# Antibody recognition of an Hpt domain

The target was an Hpt domain-containing protein from Bacteroidota.

Target sequence: MKGIPDFSYLNEVSGGDYSIMLEFIQIFKEQLPEFVQQLNEAIENKNYQAVAAIAHKAKSTVSIFGMHEWATLLKQVQLDINQGIIPDNLKQMVVDFEKDGFEIIEEAIKYAEKNK

Starting antibody Fv, numbered sequentially along each chain: VH: QVQLVQSGAEVKKPGSSVKVSCKASGGIFSLDGISWVRQAPGQGLEWMGWILPIFDYTNYAQKFQGRVIITADESSNTAYMELNSLKSEDTAVYYCAKRRYNRLPSGGYRYYRVLDIWGQGTMVTVSS VL: DIVLTQTPLSLPVSLGDQASISCRSSQSLLDASGNNQLHWYLQKPGQSPKLLIYKASNRFSGVPDRFSGSGSGTDFTLKISRVEAEDLGVYFCSQWVNYDYITFGAGTKLELK

Modelled complex:
Amino acid sequence: MKGIPDFSYLNEVSGGDYSIMLEFIQIFKEQLPEFVQQLNEAIENKNYQAVAAIAHKAKSTVSIFGMHEWATLLKQVQLDINQGIIPDNLKQMVVDFEKDGFEIIEEAIKYAEKNK
Amino acid sequence: QVQLVQSGAEVKKPGSSVKVSCKASGGIFSLDGISWVRQAPGQGLEWMGWILPIFDYTNYAQKFQGRVIITADESSNTAYMELNSLKSEDTAVYYCAKRRYNRLPSGGYRYYRVLDIWGQGTMVTVSS
Amino acid sequence: DIVLTQTPLSLPVSLGDQASISCRSSQSLLDASGNNQLHWYLQKPGQSPKLLIYKASNRFSGVPDRFSGSGSGTDFTLKISRVEAEDLGVYFCSQWVNYDYITFGAGTKLELK
């Protein structure tokens, strides 16, 4: 999922402060590989309650970085699983999530550098 | 007025657990990092760990890794610190403390990486 | 881990004396924005610690002019120009250069001779 980056919320919660933006970016940079690993493991073990729990946590993080389509998708994954519906293509979703997540991290770093 | 109010003193047996609460009033709880700092009688300050609620992000000092669990409940603006497998050496005053994260009149927020708001402390005594 | 070494650990004074407390760090405390993330706290008997100086040299609100902080990188100093009875207690330096980790010095007890 690709679009023009929306860093308005990152800017708001950081107060436009370079050091605080880097703090939030570094947290996401640490969380993204953990989300990916946990999602892949949960999917492999067919532990869909874990998938829903991880999706819920990931939604909060991606919302800070303006990943609105991902926030909507992750919410829908959570809702579907809670209703007993297993979403199609969960493995591909994780691949796309990792790719889009690293792209947004790189764009967020560039954005923060402009506010230095 | 920003305040942190902690739960009351506790007496515990070795091997048990304690869970101390820290209720915040004022400020922006989701953006304020809550640290836990302990002080054994006659000793210095020892940082245990913290939580940044908006990310549900925690980090613990190496000494406490595996024994401490720090959580936050945004609906009640309350942080918790649970310390497991208590020993007599865990007898201490436990503080919660936070940084301030203030909305600026011009928009945005301001904070410093400093613990400027402290709770009153919770004495935990571990004895047989 | 970043280790903070305070000297002296005990500082006996008479009221009206000048006092000087050193804090040395095992690593630079400059953050990515060029700020020294070194802070000073005073803990009076039976009280929670209170912020005194932030970012090496900035007095927190309500802190008297007799307190001053200086230093950069790894070497920091807190000075009290004229010690008053209300200044007695334990002084801690603390660092928060990395966003997710805090350490404290061992403390310096400012006490009457």

Every structure and outcome below reflects a computed view of the interface, and none was measured in a laboratory.

## 1. Heavy-chain I54->V

Heavy-chain I54, in CDR-H2, packed against target I64. Against the starting design, the I54->V mutant tied on predicted affinity and was not kept. Valine still reached I64, which suggested that the extra carbon of isoleucine added little.

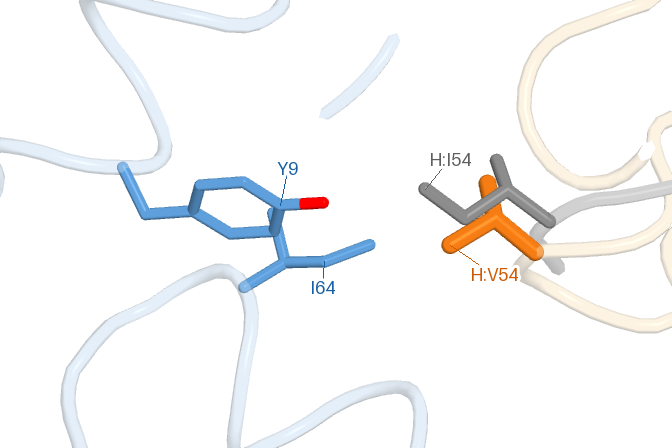
Heavy-chain I54->V near target Y9 and I64, with the old side chain in gray, the new one in orange and target residues in blue. In every panel, a dashed line is a polar contact in that particular model; the text goes by what most predictions agree on, which may be fewer bonds.

## 2. Heavy-chain I54->L + light-chain S33->N

Heavy-chain I54 rested on target I64, while light-chain S33, in CDR-L1, grazed target Y18 and S19. The mutant was predicted to bind more strongly than the starting design and became the best design so far.

Leucine met target F24 as well as I64, and the asparagine brushed target D17, Y18 and S19. Elsewhere, heavy-chain Y111 gained a hydrogen bond to the backbone of target V13, and heavy-chain Y109 stopped packing on target E12. Leucine branches farther from the backbone than isoleucine and may have fitted this nonpolar patch better, but neither change was tested alone.

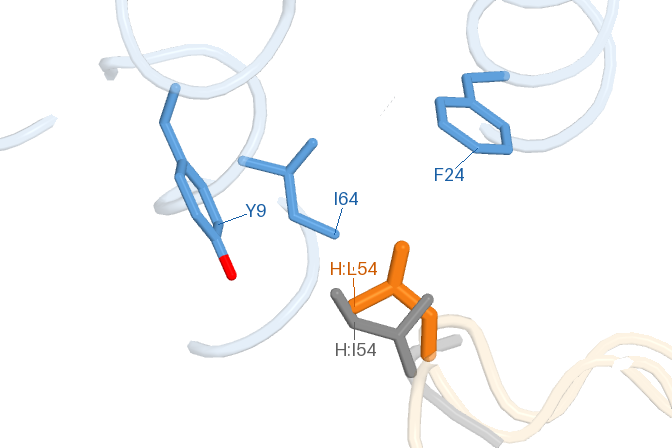
Heavy-chain I54->L near target Y9, F24 and I64.

## 3. Light-chain N33->S + Y99->F

Light-chain N33 skimmed target D17, Y18 and S19, and light-chain Y99, in CDR-L3, lay against target E23, Q26 and I27. The computed verdict was that the pair was inconsequential, and it was set aside.

Serine hydrogen-bonded to the backbone of target S19, while heavy-chain L54 lost touch with target F24. Phenylalanine preserved the tyrosine's packing, so the ring probably mattered more than its hydroxyl.

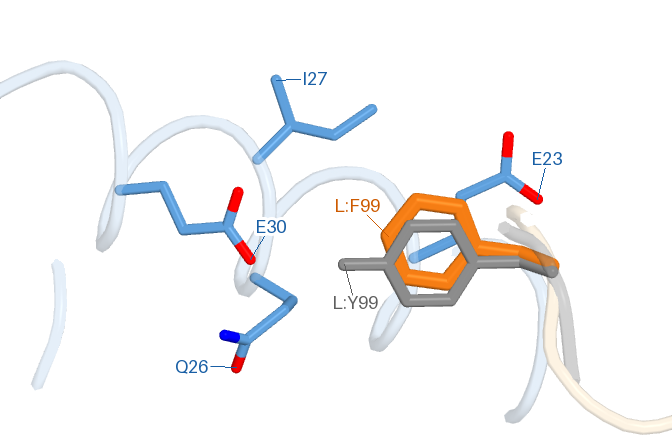
Light-chain Y99->F near target E23, Q26, I27 and E30.

## 4. Heavy-chain Y57->N

Heavy-chain Y57, in CDR-H2, packed on target I27, and in the starting design it had also hydrogen-bonded to target E30. The prediction for Y57->N was weaker binding, so tyrosine stayed. Asparagine still touched I27, but a small polar amide presumably covered that nonpolar side chain less well than an aromatic ring.

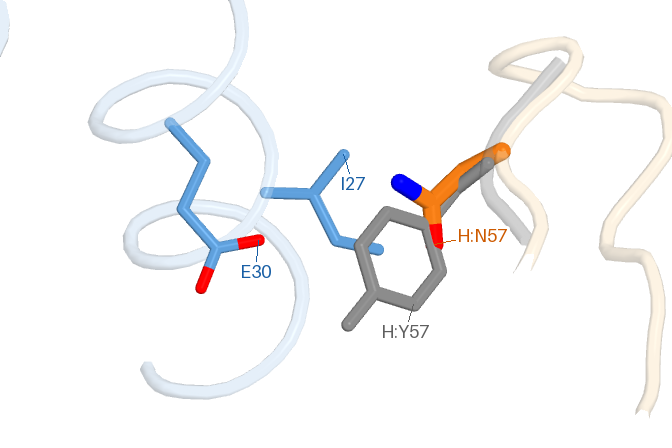
Heavy-chain Y57->N near target I27 and E30.

## 5. Heavy-chain N102->R

Heavy-chain N102, in CDR-H3, had no stable contact with the target. With N102->R, the modelled antibody held the target more firmly, and the change was carried forward.

Arginine made no stable contact either, but nearby heavy-chain L104 now packed on target G15. A shift in the loop, or long-range attraction to the target's acidic residues, might have contributed.

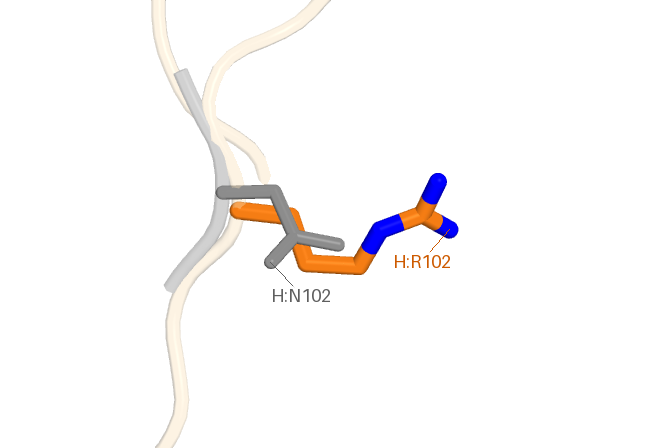
Heavy-chain N102->R, with no target residue close enough to be drawn.

## 6. Heavy-chain D32->M

Heavy-chain D32, in CDR-H1, lacked a persistent partner on the target. Against the best design so far, the D32->M mutant won on predicted affinity and replaced it.

Methionine also had no persistent partner, so the contacts did not explain the gain. Removing a negative charge may have eased the approach to an acidic surface.

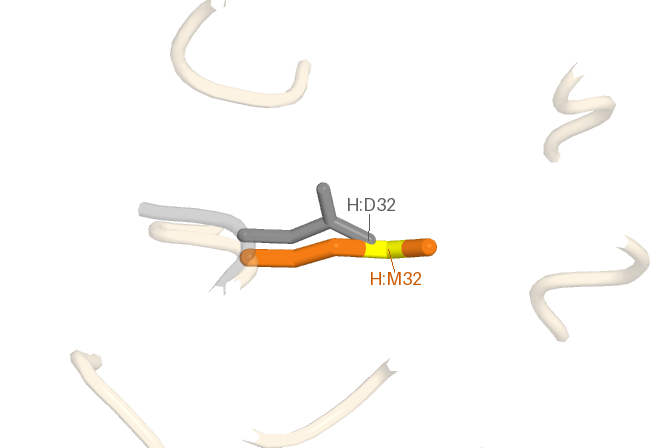
Heavy-chain D32->M, with no target residue near enough to be shown.

## 7. Heavy-chain L104->Y

Heavy-chain L104, in CDR-H3, packed on G15 in a target loop. The L104->Y mutant was expected to bind about as strongly as the best design so far, and leucine was retained. Tyrosine only grazed G15, suggesting that close packing there was worth little.

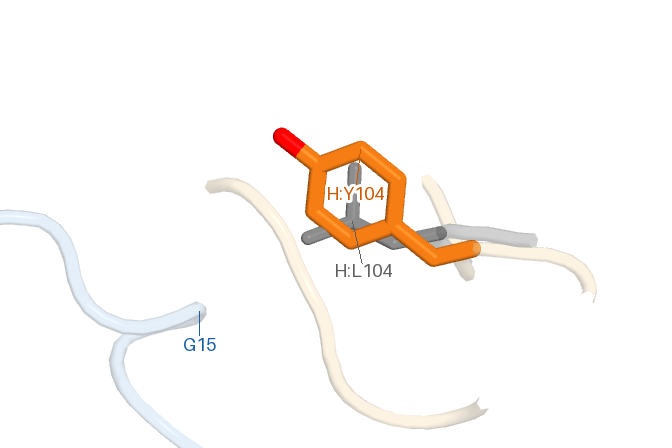
Heavy-chain L104->Y near target G15.

## 8. Heavy-chain Y57->V

At this stage heavy-chain Y57 both packed on target I27 and hydrogen-bonded to target E30. The computed verdict on Y57->V was detrimental, and the change was dropped.

Valine kept the I27 contact but could not bond to E30, while light-chain N33 gained packing on target S19. Since both a polar and a nonpolar short side chain had fallen behind, the position seemed to need tyrosine's reach, perhaps for its ring and hydroxyl together.

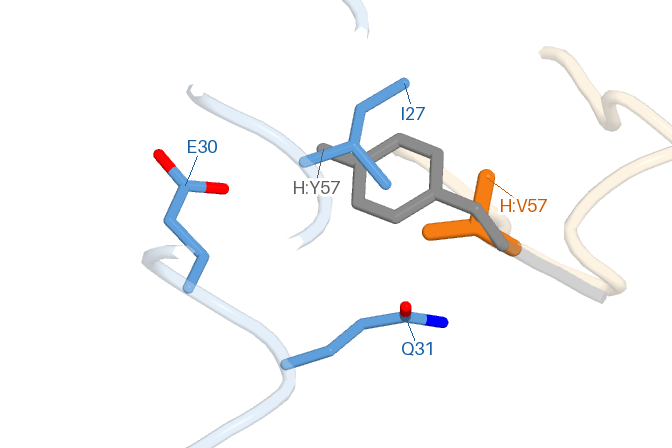
Heavy-chain Y57->V near target I27, E30 and Q31.

## 9. Heavy-chain L54->W + F55->M

Heavy-chain L54 now contacted target V13 and I64. Its neighbor F55 packed on target F24, I27, T61, I64 and F65 and made a backbone hydrogen bond to target Q31. The prediction for the double mutant was worse than for the best design so far, and both changes were discarded.

Tryptophan touched V13, F24 and I64. Methionine kept F24, I27 and the Q31 bond but lost T61, I64 and F65. A flexible chain probably filled this largely hydrophobic site less well than a flat ring, although the bulky tryptophan could also have been responsible.

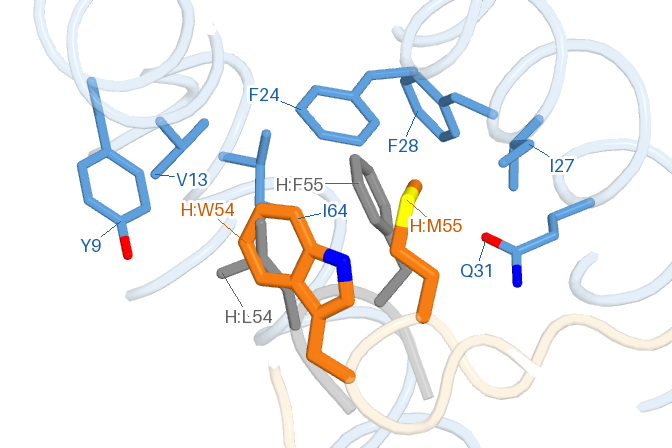
Heavy-chain L54->W + F55->M near target Y9, V13, F24, I27, F28, Q31 and I64.

## 10. Heavy-chain L104->I + light-chain N33->D

Heavy-chain L104 sat against target G15, and light-chain N33 lightly touched target D17 and S19. With both changes, the modelled antibody held the target just as firmly, and neither was adopted.

Isoleucine maintained the G15 contact, and aspartate hydrogen-bonded to S19. Both positions appeared tolerant, although the new bond may have been offset by placing a carboxylate near D17.

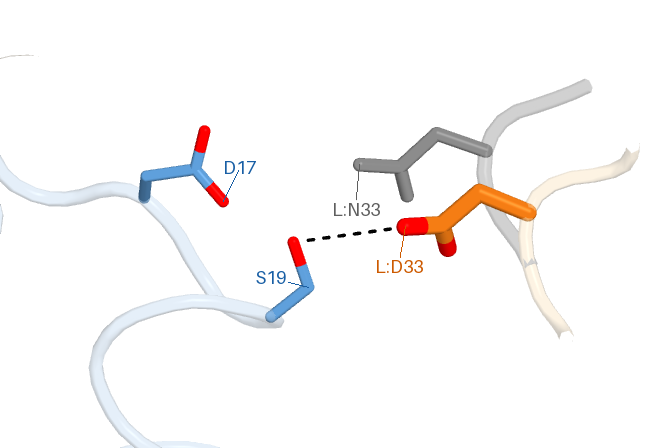
Light-chain N33->D near target D17 and S19.

## 11. Heavy-chain P53->L + light-chain N35->D

Neither heavy-chain P53, in CDR-H2, nor light-chain N35, in CDR-L1, made lasting contact with the target. Against the best design so far, the mutant came out ahead on predicted affinity, and both changes were kept.

The new residues made no lasting contact either, but light-chain A32 and N33 gained packing on target S19. The effect was probably indirect. Replacing proline might have relaxed the backbone next to heavy-chain L54 and F55, or aspartate might have repositioned CDR-L1.

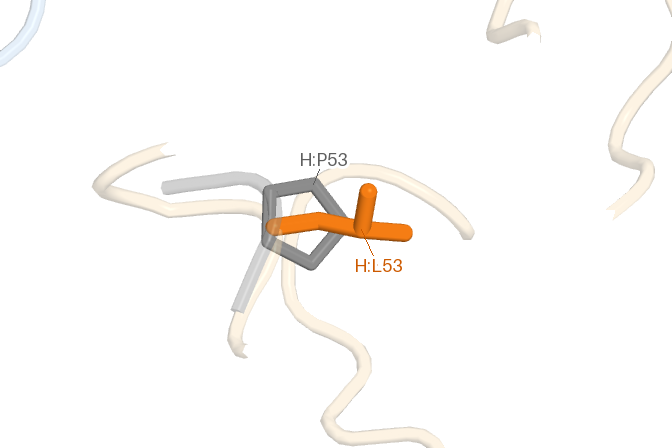
Heavy-chain P53->L, with no target residue close enough to be drawn.

## 12. Heavy-chain L54->Y + D56->Q

Heavy-chain L54 packed on target V13, F24 and I64. Heavy-chain D56 lay against target K57 and made a backbone hydrogen bond to it. The mutant was predicted to bind less strongly than the best design so far and was not retained.

Tyrosine packed on target Y9, V13 and I64 and hydrogen-bonded to Y9, but F24 lost contact with both this position and heavy-chain L52. Glutamine still touched K57, without the hydrogen bond or a complementary charge. Poorer coverage of F24 or the weakened K57 pairing could each have explained the result.

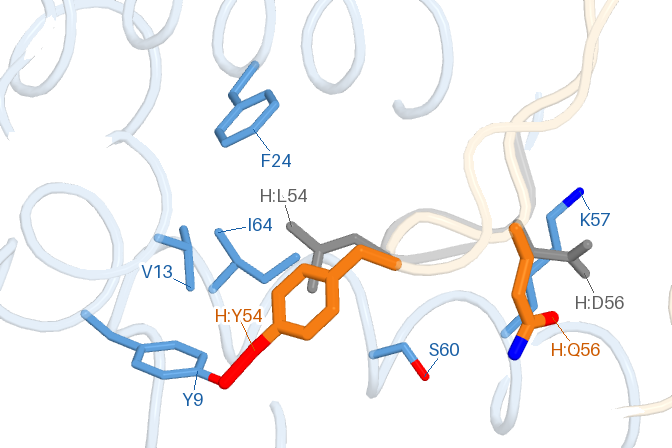
Heavy-chain L54->Y + D56->Q near target Y9, V13, F24, K57, S60 and I64.

## 13. Heavy-chain G108->S

Heavy-chain G108, in CDR-H3, made only glancing contact with target E12. In the prediction, G108->S proved inconsequential, so glycine remained. Serine packed on E12 while heavy-chain L104 lost its packing on target G15, apparently trading one minor contact for another.

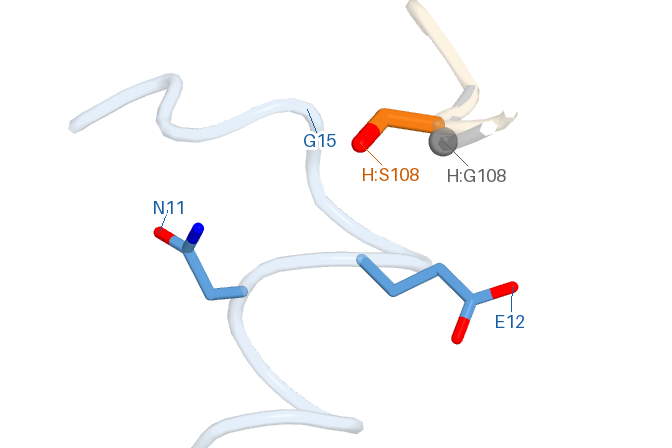
Heavy-chain G108->S near target N11, E12 and G15.

## 14. Light-chain D35->N

Light-chain D35 had no stable target contact, and this change restored the starting residue. The computed result for D35->N was no difference, and aspartate stayed.

Asparagine likewise found no partner. Because the reversal carried no evident cost, the gain in mutant 11 most likely came from heavy-chain P53->L.

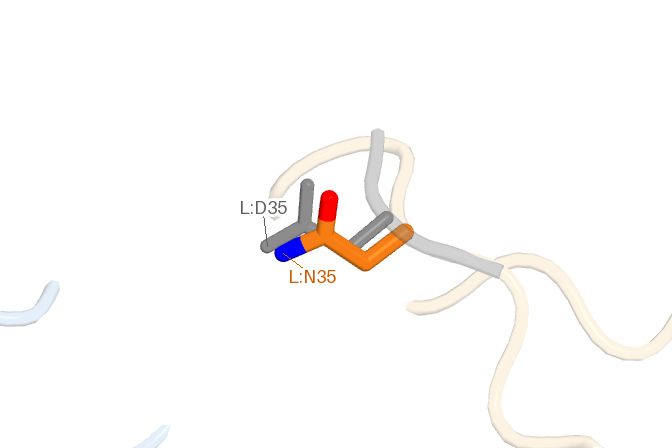
Light-chain D35->N, with no target residue near enough to be shown.

## The resulting design

Mutant 11 was the best overall. It carried heavy-chain D32->M + P53->L + I54->L + N102->R and light-chain S33->N + N35->D. It was predicted to bind far better than the starting design, with a confidently modelled interface.

Final sequence: VH: QVQLVQSGAEVKKPGSSVKVSCKASGGIFSLMGISWVRQAPGQGLEWMGWILLLFDYTNYAQKFQGRVIITADESSNTAYMELNSLKSEDTAVYYCAKRRYRRLPSGGYRYYRVLDIWGQGTMVTVSS VL: DIVLTQTPLSLPVSLGDQASISCRSSQSLLDANGDNQLHWYLQKPGQSPKLLIYKASNRFSGVPDRFSGSGSGTDFTLKISRVEAEDLGVYFCSQWVNYDYITFGAGTKLELK

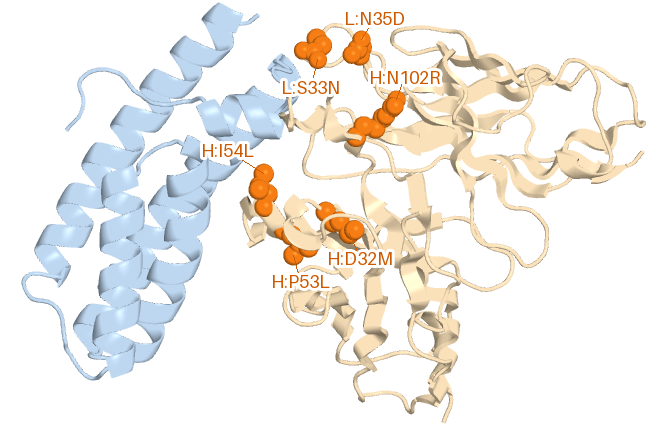
The final complex, with the target in pale blue, the antibody in pale orange and side chains that differ from the start as orange spheres.

## What the predictions favored

The predictions favored hydrophobic coverage of the helical surface around target V13, F24, I27, I64 and F65. Heavy-chain L52, L54 and F55 supplied much of it, with a medium aliphatic side chain at 54 and an aromatic ring at 55. Heavy-chain Y57 covered target I27 and reached E30, while light-chain 99 appeared to accept either tyrosine or phenylalanine.

The best design also paired heavy-chain R99 and R113 with target E23 in salt bridges and laid heavy-chain Y111 on target I20 and F24, though these positions were never varied. Heavy-chain 104 and 108 and light-chain 33 and 35 tolerated the alternatives tried. Away from direct contact, the predictions preferred methionine at heavy-chain 32, arginine at 102 and probably leucine at 53.

The clearest thing to avoid was a short side chain at heavy-chain 57. Large aromatics at heavy-chain 54 were also disfavored when combined with loss of the F55 ring or the D56 carboxylate, although those effects were never separated.